# Nanobody mutations at the surface of a Streptomycetaceae DNA-binding response regulator

The nanobody covered an arginine-rich, partly hydrophobic helical surface and neighbouring loops of a Streptomycetaceae DNA-binding response regulator, whose sequence here may represent one domain. All structures and binding effects were computed rather than measured, and may be mistaken.

Target: MQSATLHRVPHEGAAAPPAPQPAVGLLAPEEQRLLLLLADGLPLDAIARRLCTSSRTLRRRIRVLCDRIGVRTPLQAAVWAARRGLI

Starting nanobody: QVQLVESGGGLVQPGGSLRLSCAASGFTFSSYVFNWYRQVPGQGLEWVTSIQPDGRTNYADSVKGRFTVSRDNPKSTVSLQMNSLKPEDTGVYYCMATTGYPYSPDHWGQGTQVTVSS

Computed backbone of the complex, before any changes:
């Protein structure tokens, strides 16, 4: 009786996922909410008030987010997220 | 054709160190932002760190001061030095490459397991 080890070859069961689901984990919930508020056209001080944070902290979070996805502006970050179904 | 391959994961005691590597091929390495994400058991992905084409870096607060990301453009590799490891650092670590262009695909590796346990 052959064990059919080909069915259990690691590469068969370990085929790389093409990508994690776009709506899961790429953006923290706070980042998704931030981008949605930006896309609604709210100014930064209004967003900071809604998120109960300072404008300085908000600008830093936006800069980090833009850096990590490779864009220069919050508008580009919102488009990047929308194209991936994240917002 | 496009491939990201992570390596360097393993079992380590709390307080220990590991160095992860991400080898890239099939695209223009130097123009990409690279990220490390980790998947903690029973949870979604958590962003860990990013490194820009020009070498500028960002870190999640939970790893700042303990982890250092670097890139070697000639060798097409990204490295993550992880020091002072804690049990909560346990997870599968994924390398991800993006250009930021909305219509360009992101590239993901298969992941490497890091286990921090006594």
């Amino acid at each position: 009786m052959q064990s059919a080890t080909l069915h259990r070859v690691p590469h068969e069961g370990a085929a790389a996922p093409p990508a994690p689901q776009p709506a899961v984990g790429l953006l923290a919930p706070e980042e998704q909410r931030l981008l949605l508020l930006l896309a609604d056209g709210l100014p930064l001080d209004a967003i900071a008030r809604r998120l109960c944070t300072s404008s300085r902290t908000l600008r830093r979070r936006i800069r980090v987010l833009c850096d990590r996805i490779g864009v220069r502006t919050p508008l580009q970050a919102a488009v990047w997220a929308a194209r991936r179904g994240l917002i | 054709q496009v491939q990201l391959v992570e390596s360097g994961g393993g079992l380590v005691q709390p307080g220990g160190s590991l160095r992860l590597s991400c080898a890239a091929s099939g695209f223009t390495f130097s123009s990409y932002v690279f990220n490390w994400y980790r998947q903690v058991p029973g949870q979604g992905l958590e962003w860990v760190t990013s490194i820009q084409p020009d070498g500028r870096t960002n870190y999640a607060d939970s790893v700042k001061g303990r982890f250092t990301v670097s890139r070697d453009n000639p060798k097409s590799t990204v490295s993550l030095q992880m020091n002072s490891l804690k049990p909560e650092d346990t997870g599968v670590y994924y390398c991800m490459a993006t250009t930021g262009y909305p219509y360009s695909p992101d590239h993901w590796g298969q992941g490497t397991q890091v286990t921090v346990s006594s």

Numbering is sequential along each chain and follows no antibody scheme. Each design was made from, and compared with, the best so far, called the incumbent. Mutations are always in the binder.

## P102S + D106K

In CDR3, Pro102 rested against target Val79 and Arg83 and hydrogen-bonded through its backbone to Arg84, while Asp106 formed a salt bridge with that same arginine. Predicted binding was much weaker, and no reliable pose emerged. Lysine may have been repelled by Arg84 and serine may have loosened the loop, but the effects were not separated.

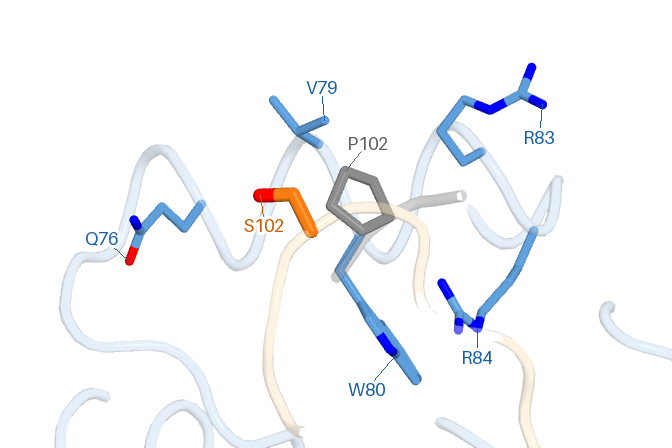
P102S laid onto the earlier pose near target Val79, Arg83 and Arg84, with the old side chain gray, the new one orange and target residues blue. Only one of the repeated predictions is pictured each time, with dashes for its possible hydrogen bonds; the description keeps to bonds found in a majority of the models.

## G100M

Gly100 in CDR3 made a backbone-to-backbone hydrogen bond with target Ile69. The methionine design underperformed in silico and could not be placed with confidence. A side chain plausibly obstructed this close approach of the backbones.

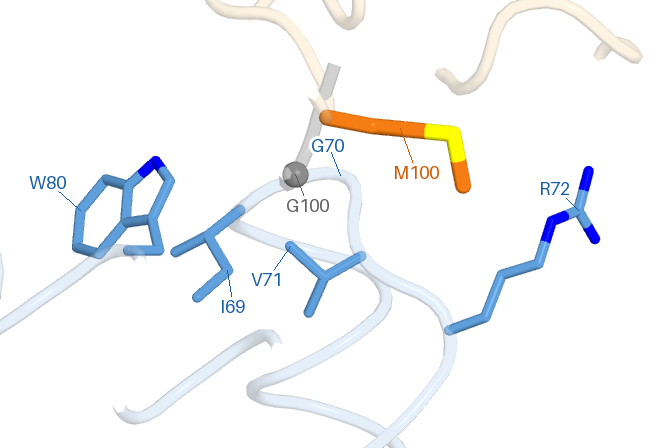
G100M near target Ile69, Gly70 and Val71.

## N35F

Asn35 in CDR1 hydrogen-bonded to the backbone of target Arg68. Phenylalanine was predicted to diminish binding. The pose was uncertain, but this ring cannot replace the amide's hydrogen bond and may have been too bulky.

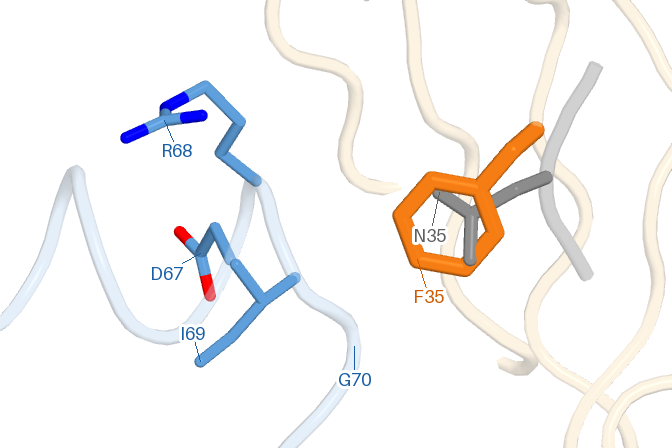
N35F near target Asp67, Arg68 and Ile69.

## Q52N

Gln52 in CDR2 lay against target Asp67. With asparagine, predicted binding was much stronger, and this design became the incumbent. Asn52 kept the contact and added a hydrogen bond to the Asp67 backbone, suggesting that the shorter side chain positioned its amide better.

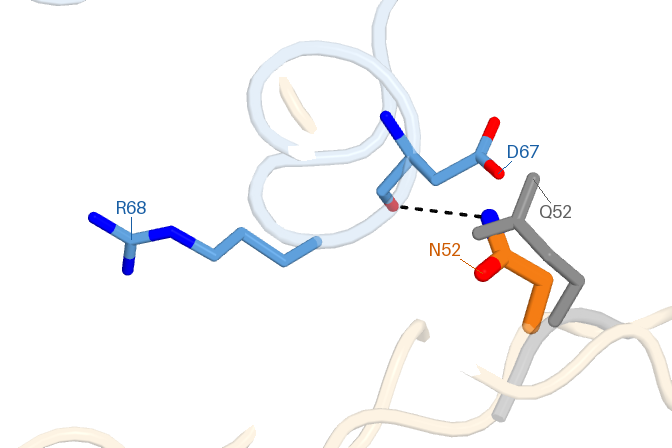
Q52N beside target Asp67 and Arg68.

## R56Y + Y103Q

Arg56 in CDR2 lay along target Asp67 in a salt bridge, and Tyr103 in CDR3 leaned on target Arg83. The pair gave weaker predicted binding. Tyr56 only grazed target Arg63 and Asp67, and Gln103 found no steady partner. Binder Asn52 and Pro102 also lost their hydrogen bonds, and Pro102 left Val79, so both loops seemed to have loosened.

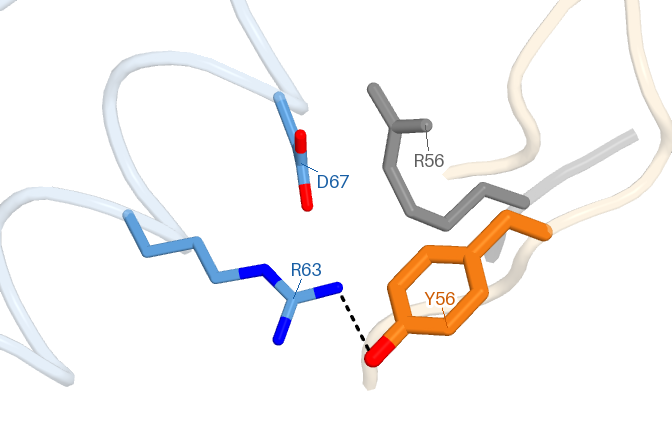
R56Y near target Arg63 and Asp67.

## G100L

Leucine replaced Gly100, the backbone partner of target Ile69, and was predicted to diminish binding sharply. Leu100 reached target Val71 and Gln76, but the Ile69 bond disappeared. Binder Trp47 also left target Val64, and Pro102 left Val79 and Arg83. Making room for leucine apparently cost more than its contacts returned.

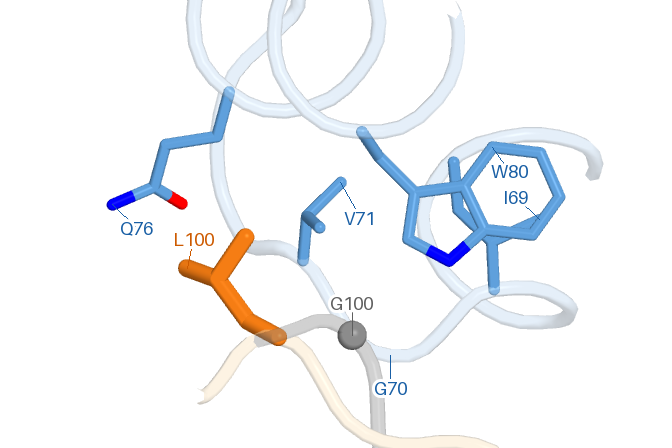
G100L near target Ile69, Val71 and Gln76.

## V33D + N58I

Val33 in CDR1 touched target Arg68, while Asn58 in CDR2 touched target Val64 and hydrogen-bonded to Asp67. The design underperformed badly in silico and had no dependable pose. Burying a carboxylate or removing the amide could each have been costly.

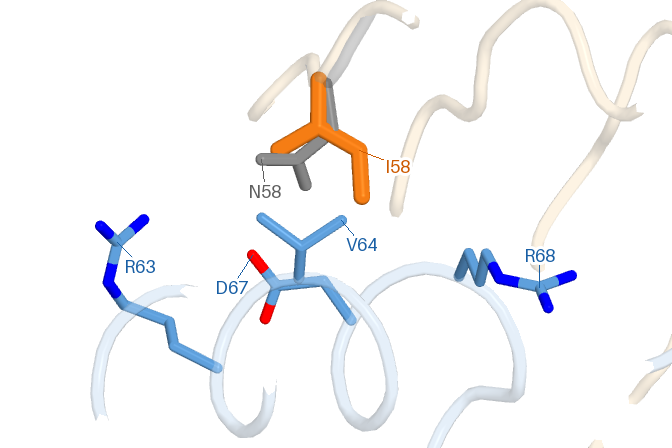
N58I laid onto the earlier pose near target Val64, Asp67 and Arg68.

## R56N

This mutation changed only Arg56, the salt-bridge partner of target Asp67. Predicted binding was weaker. Asn56 still hydrogen-bonded to Asp67, but a short, neutral amide was probably a poor substitute for a long, positive side chain.

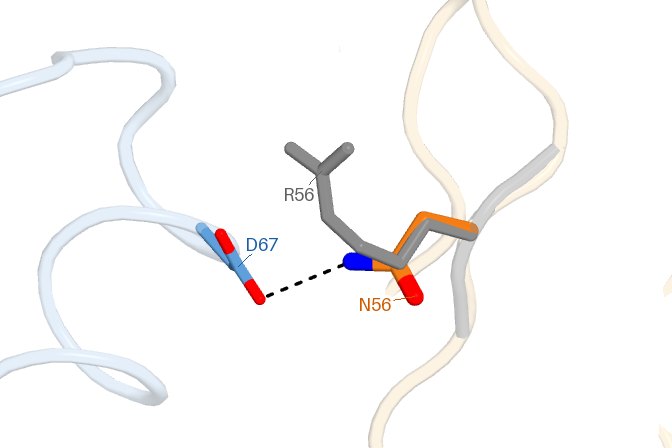
R56N beside target Asp67.

## D106R

Asp106 paired with target Arg84. Reversing its charge made predicted binding far weaker. The nanobody adopted a different pose, in which Arg106 touched target Gly85 and hydrogen-bonded to its backbone. As with the earlier lysine, repulsion from Arg84 was a likely cause.

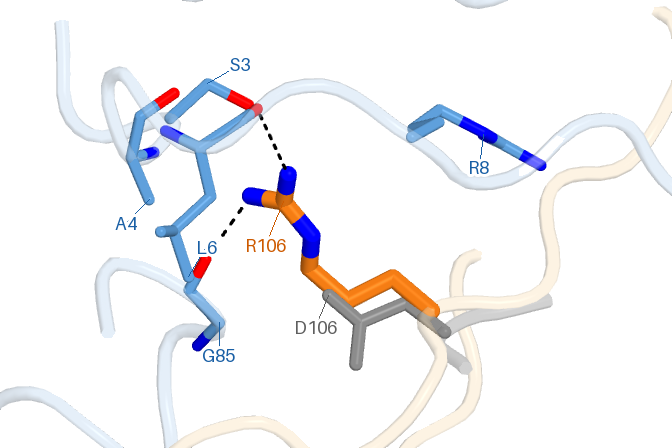
D106R, with the old binder laid onto the new pose, near target Leu6, Arg8 and Gly85.

## S31D + Y103D

Ser31 in CDR1 had no steady target contact, and Tyr103 rested on target Arg83. Together the aspartates were predicted to boost binding, and the design succeeded Q52N as incumbent while retaining that mutation. Asp103 formed a salt bridge with Arg83, Asp31 remained unengaged, and binder Pro102 lost contact with Val79. Charge pairing offered a plausible explanation, although neither mutation was tested alone.

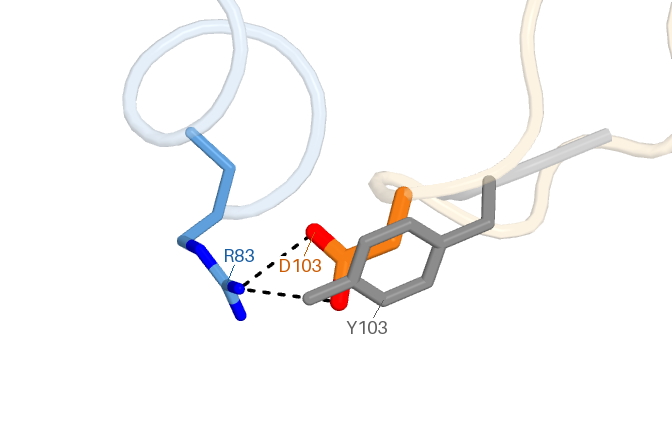
Y103D beside target Arg83.

## N58Q + D103L

Asn58 contacted target Val64 and Asp67, and Asp103 paired with Arg83. Predicted binding fell steeply. Gln58 still touched Val64 but lost the hydrogen bond, Leu103 met Arg83 without a charge to offer, and binder Arg56 lay less closely against Asp67. The lost polar interactions probably mattered, in unknown proportions.

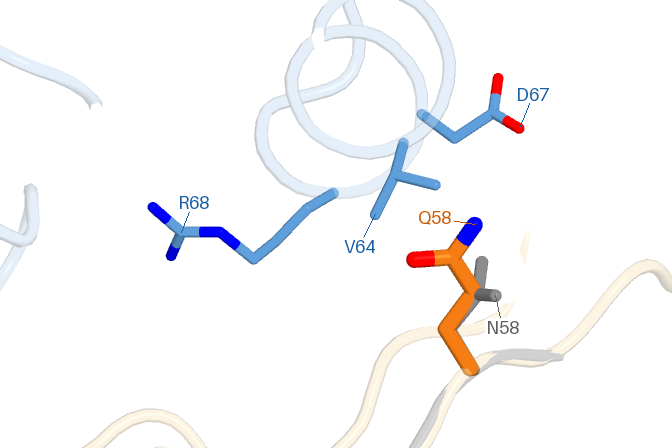
N58Q, with the old binder laid onto the new pose, near target Val64, Asp67 and Arg68.

## F34M + T99N

Phe34 in CDR1 made no steady target contact, and Thr99 in CDR3 only brushed target Ile69 and Gly70. The design outperformed the incumbent in silico and replaced it, carrying both mutations forward. Met34 and Asn99 engaged the target no more than their predecessors had, so the contacts did not explain the gain.

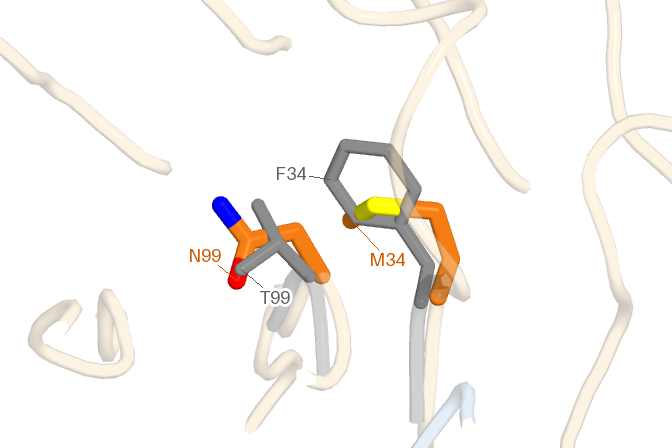
T99N and F34M, with no target residue close enough to be drawn.

## G100A + D103W

Gly100 bonded to the backbone of target Ile69, and Asp103 formed the salt bridge with Arg83. Much weaker binding was predicted. Ala100 lost the backbone bond and merely skimmed target Gly70 and Val71, while Trp103 lay against Val79 and Arg83. Even a methyl group may have been too much at position 100, though the missing salt bridge could also have contributed.

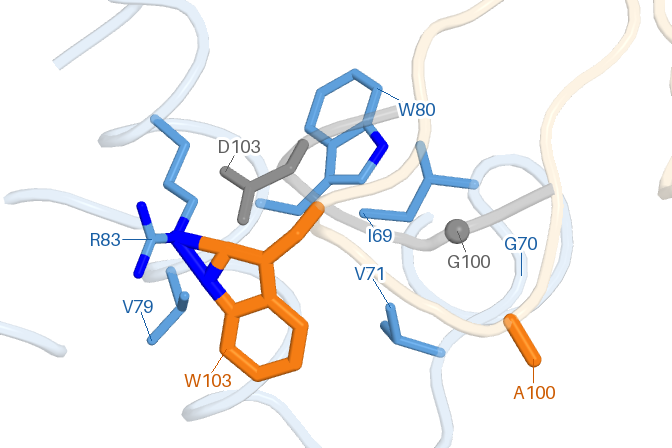
G100A and D103W near target Ile69, Gly70, Val71, Val79 and Arg83.

## N52R + R56K

Both Asn52 and Arg56 touched target Asp67, the former bonding to its backbone and the latter pairing with its charge. Predicted binding was essentially unchanged, and the incumbent stayed. Arg52 and Lys56 each formed a salt bridge with Asp67. This may have offset the loss of the Asn52 bond, a hydrogen bond from binder Tyr37 to target Arg68, and contact between binder Trp108 and target Pro20.

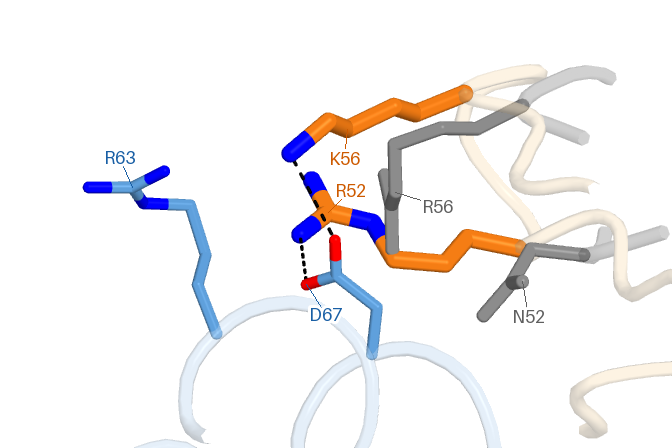
R56K and N52R near target Arg63 and Asp67.

## S50N + G100N

Ser50 in CDR2 touched target Arg68, and Gly100 bonded to target Ile69. The pair was predicted to diminish binding greatly. Asn50 retained its contact, whereas Asn100 exchanged the backbone bond for contact with target Val71. Binder Pro102 and Ser104 lost their hydrogen bonds to Arg84, and Asp103 its salt bridge with Arg83. This suggested that a side chain at position 100 had displaced CDR3, although S50N was not tested separately.

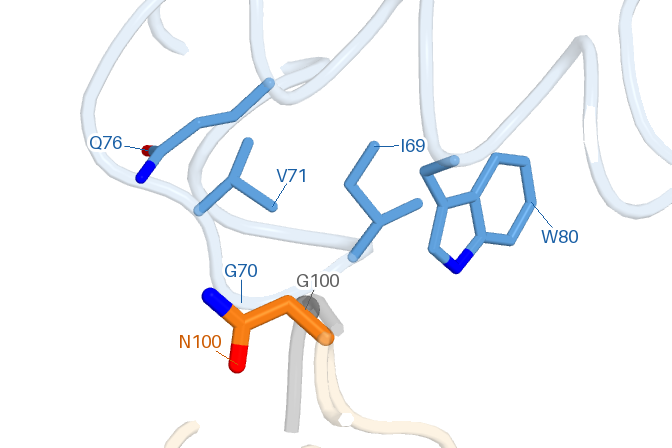
G100N near target Ile69, Val71 and Gln76.

## P102F

Pro102 sat against target Arg83, with its backbone hydrogen-bonded to Arg84. Phenylalanine underperformed in silico. It spread across target Val79, Trp80 and Arg83, but the Arg84 bond was gone. Proline, which restricts the backbone, may have held the loop in shape for that bond.

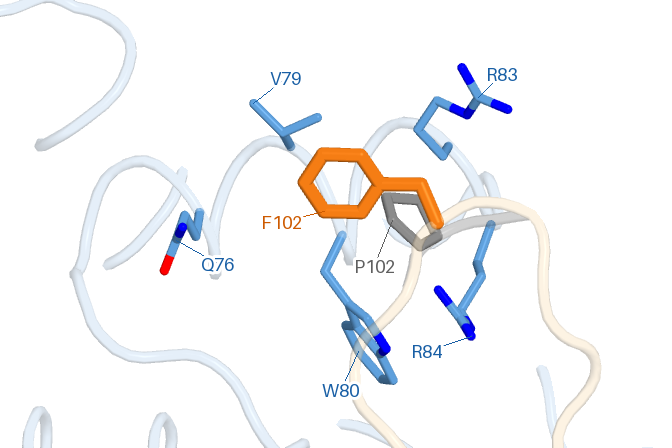
P102F near target Val79, Trp80, Arg83 and Arg84.

## N58A

Asn58 touched target Val64 and hydrogen-bonded to Asp67. Trimming it to alanine made predicted binding much weaker. Ala58 scarcely reached Val64, and the pose shifted, bringing binder Arg56 near the like-charged target Arg63. Binder Asn52 lost its bond to Asp67, and Tyr94 left target Pro20. Asn58 thus appeared to help hold the whole nanobody in position.

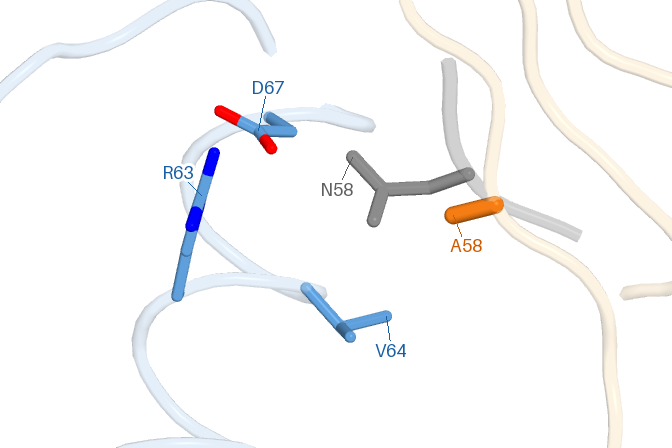
N58A near target Arg63, Val64 and Asp67.

## The resulting nanobody

The best design overall carried S31D + F34M + Q52N + T99N + Y103D. Its modelled interface was confident, and its predicted binding was much stronger than that of the starting nanobody.

Sequence: QVQLVESGGGLVQPGGSLRLSCAASGFTFSDYVMNWYRQVPGQGLEWVTSINPDGRTNYADSVKGRFTVSRDNPKSTVSLQMNSLKPEDTGVYYCMATNGYPDSPDHWGQGTQVTVSS

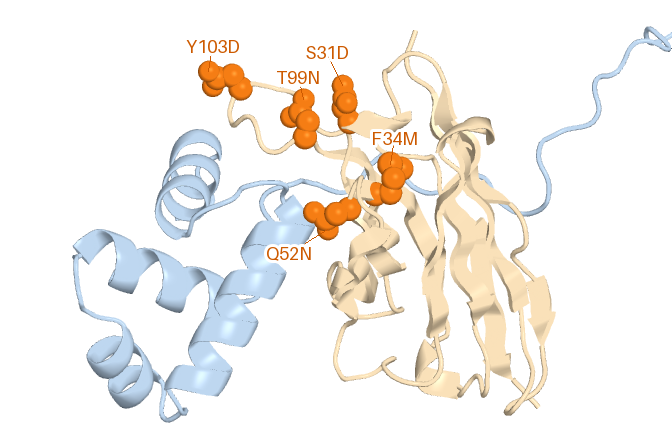
The whole final complex, with the target pale blue, the binder pale orange and side chains differing from the start as orange spheres.

## What the predictions favored

Around target Asp67, the predictions favored short amides at binder positions 52 and 58 and a positive side chain at 56. Arginine at 52 was tolerated together with lysine at 56. Target Arg68 was met by binder Val33, Asn35, Trp47 and Ser50, with the polar amide at 35 preferred over phenylalanine.

In CDR3, the predictions favored glycine at 100 against the backbone of target Ile69, proline at 102, and aspartates at 103 and 106 facing target Arg83 and Arg84. The evidence for Asp103 came only from paired mutations, as did that for Asp31, Met34 and Asn99, whose roles remained unexplained. Framework residues Tyr37, Leu45, Tyr94 and Trp108 covered the target loop bearing Pro20, Gly25 and Leu26, but were never varied.

The changes to avoid, by these predictions, were any side chain at 100, positive charge at 106, loss of charge at 56, replacement of Asn58, and hydrophobic bulk gained at the expense of a hydrogen bond or salt bridge.